# Minibinder design review: ribonuclease P protein component

The target is the ribonuclease P protein component.

Target sequence: MERLKSHQEFTAVLRRRRRVSSRDLVIHLLTGDEAAGNRRAPGQGVHGSVAGRRMGLAVSKAVGNAVTRNRVKRRFRVLAANHEDSLPAVCDLVMRAKPGAARATYRSLDEQVSRLFADIMAKDGHSGPVDGRRINGAGEQM

Starting binder sequence: DYRQSLLKIAKILMNSKDPEIRAAGRKYERMLLNGEMTEADYDRFFDLEMLVEEENPEYVDYDQ

Co-folded model of the target and the binder:
């Protein structure tokens, strides 16, 4: 999985206000044409695939000290790589840690990332209140 | 420490340029100390953190 390259690219993902969340993390996302457009951001050359998956990490300094934050980032990178095939082929993600991520087990984070990536693939953010329609049977899924 | 992390987030809110967010920070600090936070309170609390941190990137460790 490629990385987001600039603060402007992070901001584009966050500004969209689309997210999925679990107990210990939030994932902000762009998919499809919005993600492809973010790879051509002004002042940035295309680095990596226009058709690939990219991810950035955001860990509030409130989560812990530098050692703790680096451990959380490393775990998020490994988990994102392990579940990459569950994501749309073209997406930009920002994975943001909640404070609980610092004390969560690897297995718990693995289950949460797996679920959130599946929710992103389903494109309805249905992990919380029923605010999105499930799209799996709308005649376009053939 | 999980509780220390939550109290630091309340301090981030209390440093916001928005007086309503500063007031929310003081309210959530009190509620955290008293064990009064509901799930909806945590959702709003973390949403406000994200808004403040987007405008103040020095609070966040971005891994580009």
């Amino acid at each position: 999985m490629e990385r987001l390259k600039s603060h402007q690219e992070f901001t584009a993902v966050l500004r969209r206000r689309r997210r999925v969340s679990s107990r210990d993390l939030v994932i902000h996302l762009l998919t499809g044409d919005e993600a492809a457009g973010n790879r051509r951001a002004p002042g940035q050359g295309v680095h990596g695939s226009v058709a690939g998956r990219r991810m950035g990490l955001a860990v509030s300094k409130a989560v812990g000290n530098a050692v703790t934050r680096n451990r959380v980032k490393r775990r998020f990178r490994v988990l994102a790589a392990n579940h990459e095939d569950s994501l749309p082929a073209v997406c930009d993600l920002v994975m943001r840690a909640k404070p609980g991520a610092a004390r969560a087990t690897y297995r718990s984070l693995d289950e949460q990332v797996s679920r959130l990536f599946a929710d992103i693939m389903a494109k309805d953010g249905h992990s919380g209140p029923v605010d999105g329609r499930r799209i799996n049977g709308a005649g376009e899924q053939m | 420490d999980y509780r220390q992390s939550l109290l630091k987030i309340a301090k981030i809110l209390m440093n916001s340029k928005d007086p309503e967010i500063r007031a929310a920070g003081r309210k959530y600090e009190r509620m955290l100390l008293n064990g009064e936070m509901t799930e909806a309170d945590y959702d709003r609390f973390f949403d406000l953190e994200m808004l403040v941190e987007e405008e103040n990137p020095e609070y966040v460790d971005y891994d580009q």

Every structure and binding outcome here is predicted, not measured.

## M50→W + V60→Q

Binder M50, in helix 3, rests against target R96, and V60, in the binder's strand, against target A58. Prediction places this candidate far below the running best, the starting design. No reliable binding pose emerges. Tryptophan may be too bulky or glutamine too polar, but their effects cannot be separated.

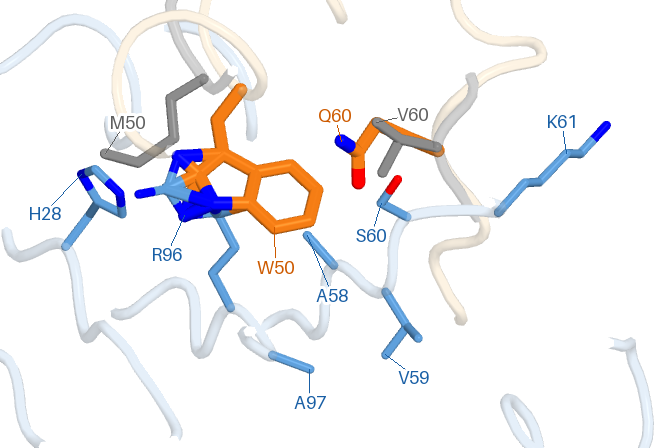
M50→W + V60→Q near target A58 and R96, with old side chains gray, new ones orange and target residues blue. In every panel, a dashed line is a polar contact in that particular model; the text follows the consensus of the predictions, so the two can differ.

## P57→A

Binder P57, in the loop before the strand, only grazes target H7. Alanine produces much looser predicted binding than the running best. The complex has no dependable arrangement. So slight a contact hardly explains this; proline's rigidity may help position the strand.

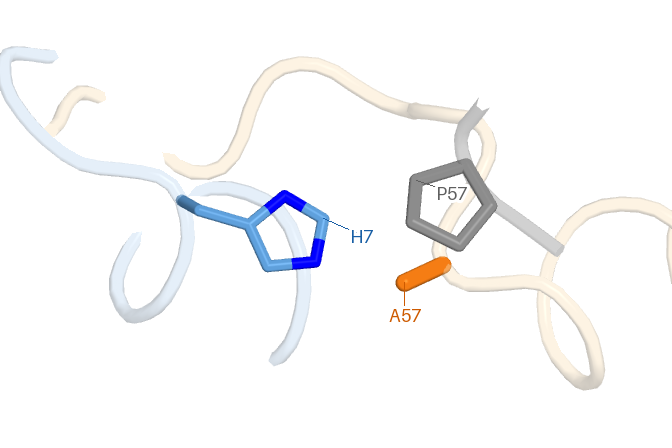
P57→A, overlaid on the earlier pose, beside target H7.

## Y59→D

Binder loop residue Y59 forms a backbone-to-backbone hydrogen bond with target K61. In this model, aspartate appears to leave the binder far worse at binding. Its placement becomes uncertain. Aspartate could make the same backbone bond, so tyrosine may instead support the loop's shape.

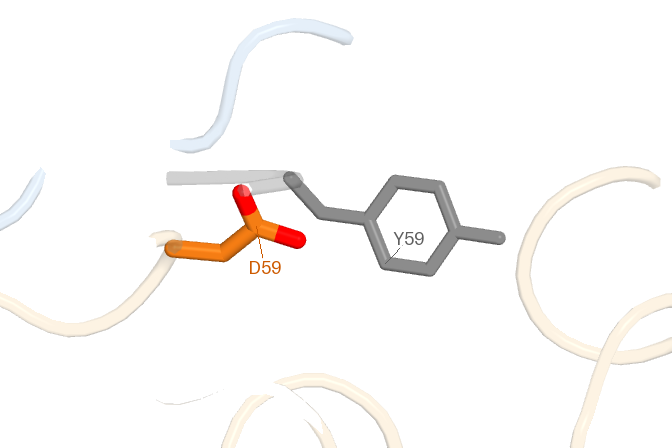
Y59→D, overlaid on the earlier pose, with no target residue near enough to draw.

## E49→Q

Binder E49, in helix 3, hydrogen-bonds to target S60. The glutamine variant is predicted to bind far more favorably and becomes the running best. The S60 bond persists, so that contact alone does not explain the gain. A neutral amide may cost less to bury than a carboxylate, and can also donate hydrogen bonds.

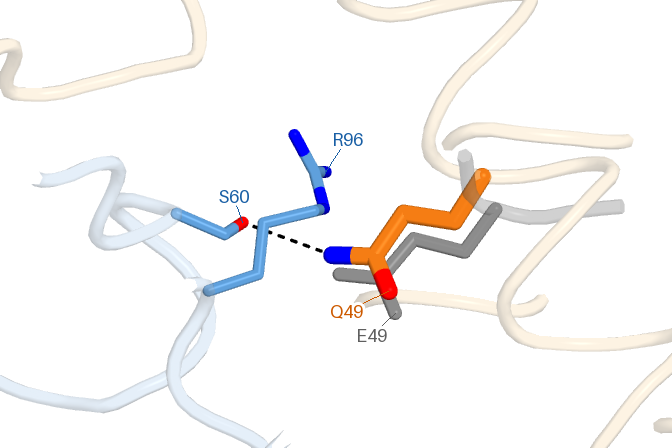
E49→Q beside target S60 and R96.

## L7→F + Q49→E

Binder L7, in helix 1, has no lasting target contact, while Q49 bonds to target S60. Computation puts the pair far below the running best. F7 stays off the target, E49 keeps the bond, and binder Q64 gains contact with target S6 and F10. Restoring the charge at 49 is the likely cause, given the previous candidate, though F7 may contribute.

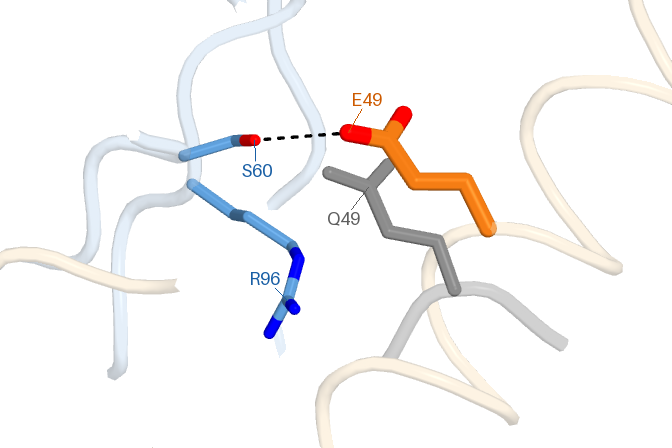
Q49→E beside target S60 and R96.

## M50→H + E54→Y

In binder helix 3, M50 lies against target L14, H28 and R96, and E54 against target T11. Together the mutations produce tighter predicted binding, and both are carried forward. H50 keeps the same partners, while Y54 covers target T11, L14 and R15. Broader packing may help, but this candidate isolates neither mutation.

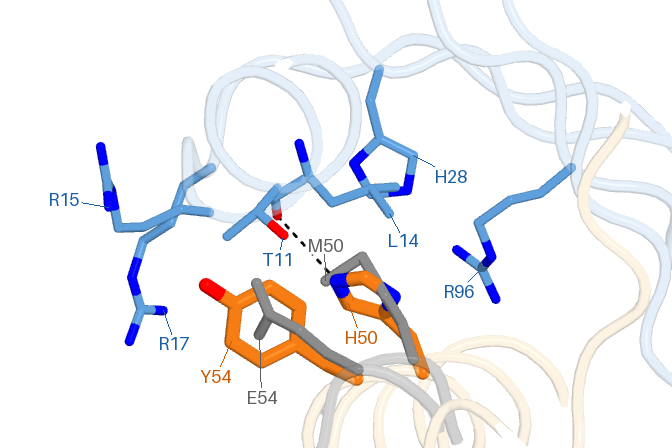
M50→H + E54→Y among target T11, L14, R15, H28 and R96.

## F46→D + D61→W + D63→Y

Binder F46, in helix 3, touches target K98 and P99. On the binder's strand, D61 forms salt bridges with target R69 and K73, and D63 with target R3 and R77; their backbones bond to target V59 and L57, respectively. The modelled candidate appears far worse at binding than the running best. It finds no convincing pose, plausibly because bulky aromatics replace acids facing a basic surface.

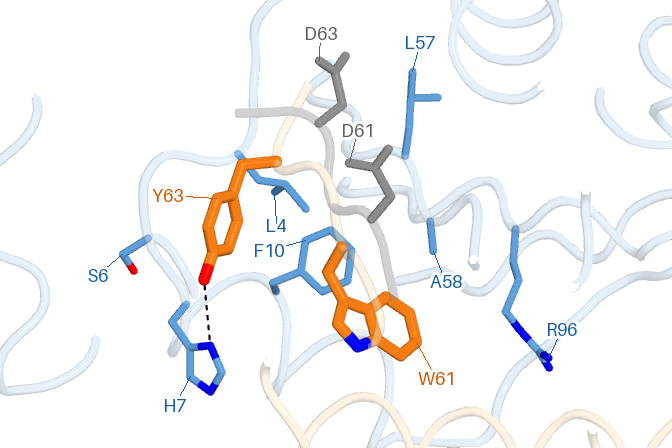
D61→W + D63→Y with target H7, F10, L57 and A58.

## L51→K

Binder L51, in helix 3, makes no consistent target contact. The lysine variant is expected to bind about as favorably as the running best, which is retained. K51 also stays clear, probably leaving its charge with little influence on the interface.

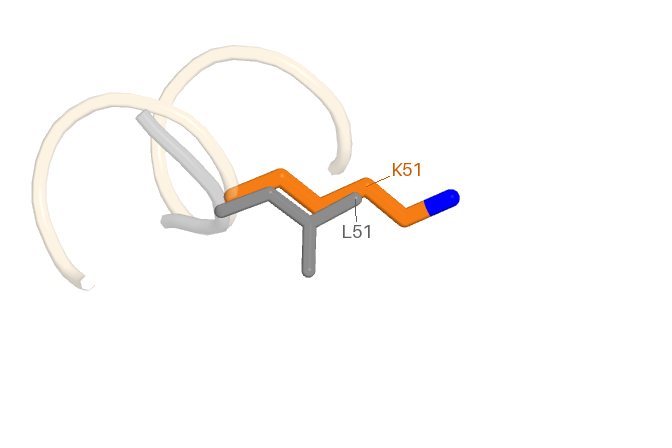
L51→K, with no target residue near enough to draw.

## L6→Y + F46→E + Q49→I

Binder L6, in helix 1, touches target P99; binder F46 meets target K98 and P99, and binder Q49 bonds to target S60. Prediction ranks the combination far below the running best. No clear docking arrangement results. Isoleucine cannot make the side-chain hydrogen bond and tyrosine may crowd P99, but any of the three could be responsible.

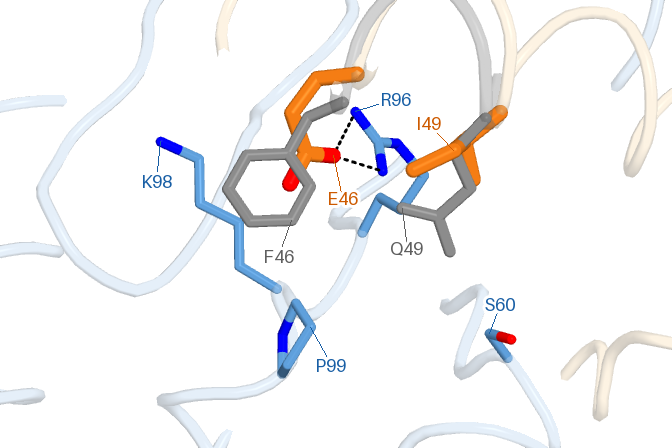
F46→E + Q49→I near target S60, R96, K98 and P99.

## Q64→Y

Q64, the binder's C-terminal residue, only brushes target R3, K5 and H7. Tyrosine produces looser predicted binding than the running best. Y64 settles against target S6 and F10, so added packing is not necessarily a gain. These contacts leave the decline unexplained.

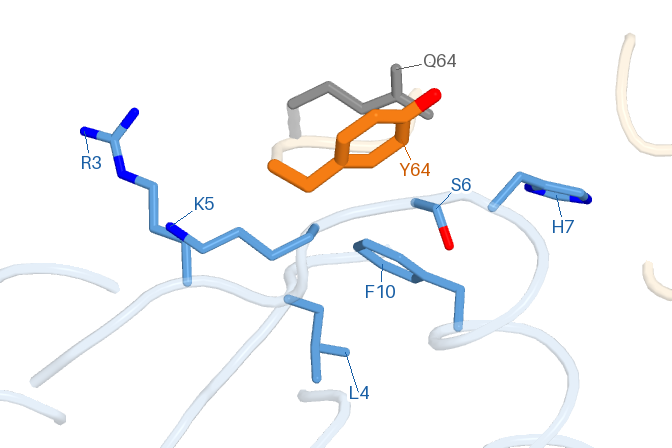
Q64→Y near target R3, K5, S6, H7 and F10.

## Y42→F + D43→E

Binder Y42 and D43, in helix 3, have no persistent target partners. In this model, the pair leaves binding no better or worse, and the running best stands. Neither replacement engages the target, which probably explains why these conservative mutations are tolerated.

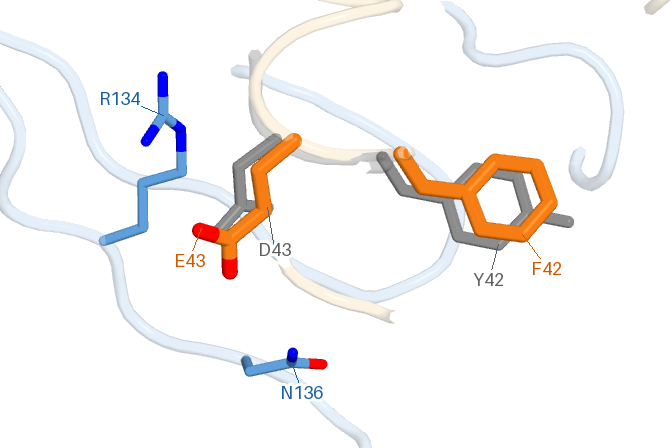
Y42→F + D43→E with target R134 and N136.

## D63→M

Binder D63 pairs with target R3 and R77, lies against target L57 and K73, and bonds to the L57 backbone. In simulations, the methionine variant is predicted to bind far less favorably than the running best. M63 keeps the L57 contacts but loses the rest, while binder V60 gains contact with target V59 and S60. The lost salt bridges are the likely cause: backbone pairing alone seems insufficient.

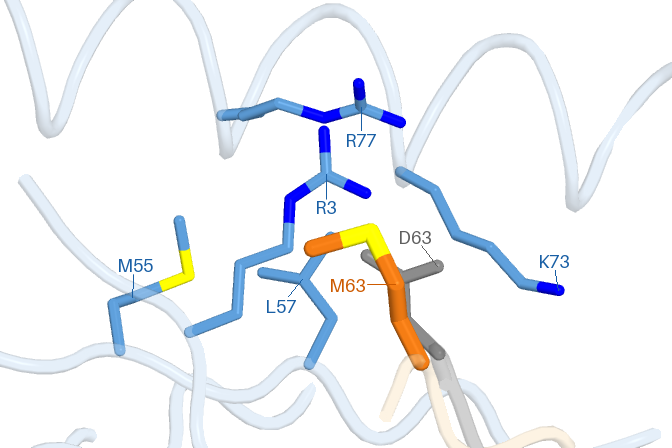
D63→M among target R3, L57, K73 and R77.

## V60→Y

Binder V60 sits against A58 in a target strand. Computation places tyrosine far below the running best. The binder has no well-defined pose, as with the earlier candidate containing Q60. This site may need a compact, strand-favoring side chain such as valine.

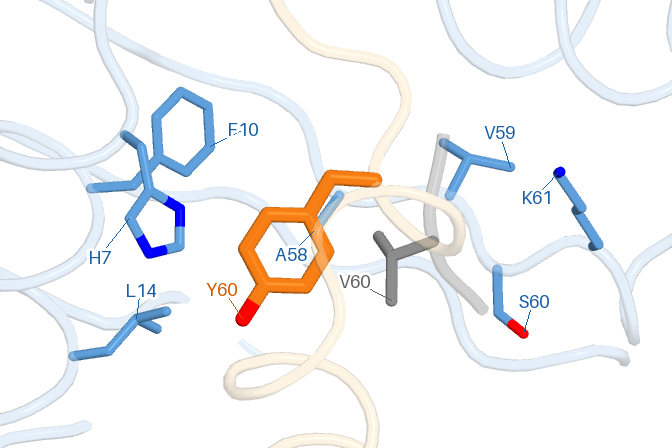
V60→Y near target F10, A58, V59 and S60.

## I9→M + H50→E

Binder I9, in helix 1, touches target A62 and P99, and binder H50 touches target L14, H28 and R96. The mutations produce much looser predicted binding than the running best.

M9 keeps its partners. E50 leaves L14, stays against R96, hydrogen-bonds to H28 and forms a salt bridge with target R19; binder E53 gains one with R96. However, binder Q49 loses its bond to target S60, and binder Y54 loses target T11 and R15. The new charge pairs may shift helix 3 at the expense of better contacts, though M9 cannot be ruled out.

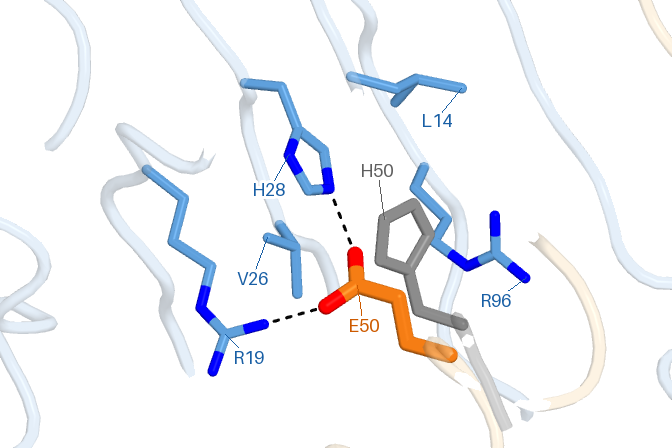
H50→E among target L14, R19, H28 and R96.

## S5→W + I9→V

In binder helix 1, S5 hydrogen-bonds to the backbone of target A62 and V63, I9 touches A62, and both meet target P99. The modelled pair appears far worse at binding than the running best. No trustworthy pose is found. Tryptophan removes the hydroxyl and probably crowds the site, while the shorter valine may also loosen packing.

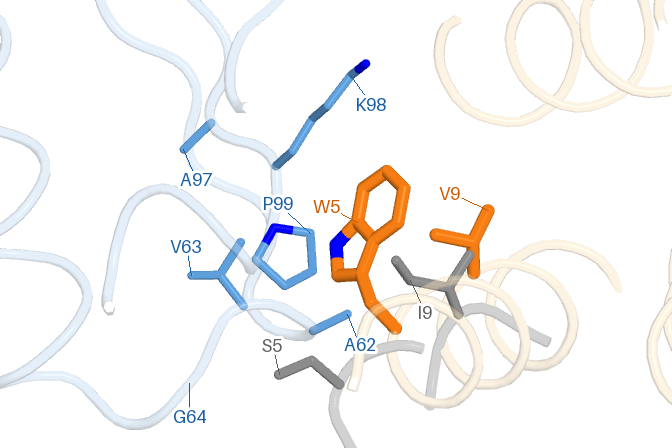
S5→W + I9→V near target A62, V63 and P99.

## F46→D + L51→K + Y54→L

Along binder helix 3, F46 touches target K98 and P99, L51 has no regular partner, and Y54 covers target T11, L14 and R15. This variant is predicted to bind more favorably and becomes the running best.

D46 forms a salt bridge with target R96, K51 remains free, and L54 keeps L14 and R15. Binder V60 and Y62 gain contact with target S60 and H7, respectively. Since L51→K alone changes little, the gain probably comes from 46, 54 or both. D46's presence here also suggests that the strand mutations drive the loss in F46→D + D61→W + D63→Y.

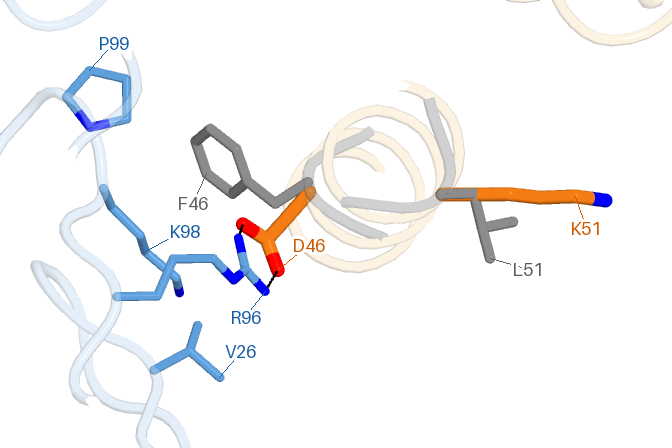
F46→D + L51→K with target V26, R96, K98 and P99.

## H50→M

Binder H50 now hydrogen-bonds to the backbone of target L14, besides touching target L14, H28 and R96. Prediction places the return to methionine below the running best. M50 keeps H28 and R96 but loses L14 entirely, suggesting that histidine suits this site by combining packing with a hydrogen bond.

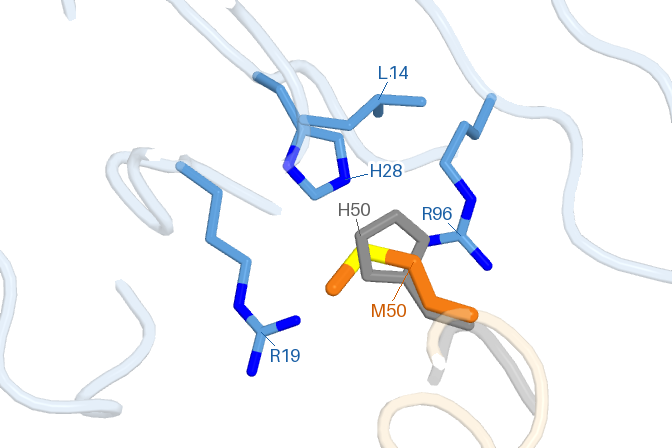
H50→M among target L14, R19, H28 and R96.

## K8→E

Binder K8, in helix 1, rests against target A62. Glutamate produces roughly equivalent predicted binding, and the running best is unchanged. E8 still touches A62, so this contact seems indifferent to charge. Binder D63 loses its salt bridge to target R3 without evident cost.

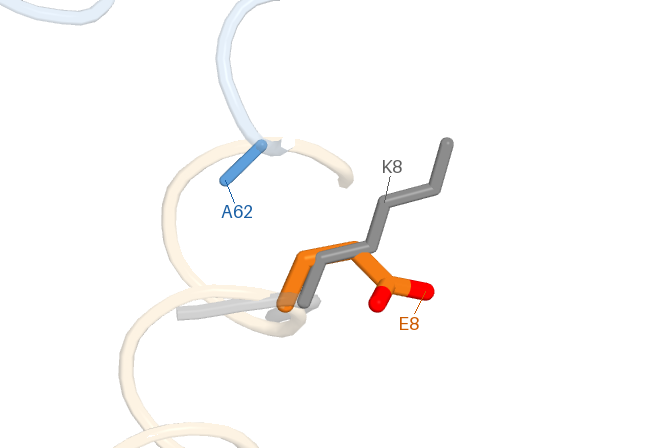
K8→E beside target A62.

## The resulting design

The overall best carries F46→D + E49→Q + M50→H + L51→K + E54→L, all in helix 3, and is predicted to bind far better than the start.

Final binder sequence: DYRQSLLKIAKILMNSKDPEIRAAGRKYERMLLNGEMTEADYDRFDDLQHKVELENPEYVDYDQ

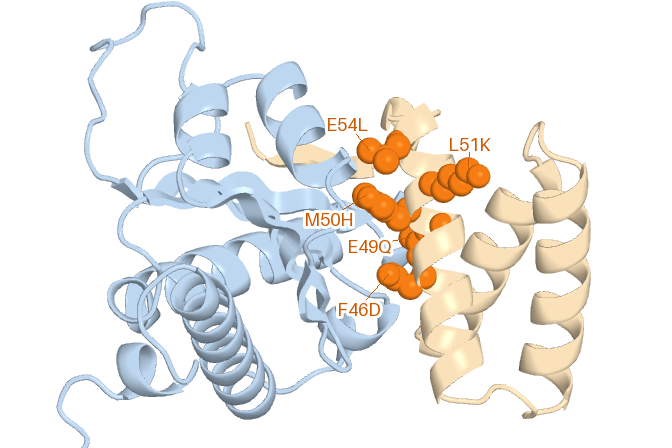
The whole final complex, with the target pale blue, the binder pale orange and side chains that differ from the start as orange spheres.

## What this target wants from a binder

The predictions favor a binder strand that pairs with the backbone of target L57 and V59 and offers acids to the basic residues nearby: D61 to target R69 and K73, and D63 to target R3 and R77. Of these, only D63 is tested alone. Compact valine suits binder position 60, and binder Y62 covers target H7, F10 and A58. In the preceding binder loop, P57 and Y59 are worth keeping, probably for shape.

On binder helix 3, they favor neutral glutamine at 49 facing target S60, and histidine at 50 against target L14, H28 and R96. Aspartate at 46, reaching R96, and leucine at 54, against target L14 and R15, are supported in combination. In binder helix 1, the favored arrangement keeps small, hydrogen-bonding S5, with Y2, L6 and I9 around target P99. Binder positions 8, 42, 43 and 51 tolerate the mutations tried.

The predictions argue against tyrosine at binder positions 60 and 64, removing the acid at 63 and, less directly, tryptophan at 5, 50 or 61. They also discourage adding acids simply because the target is basic: glutamate is disfavored at 49, and the candidate with glutamate at 50 fares far worse despite its new salt bridges.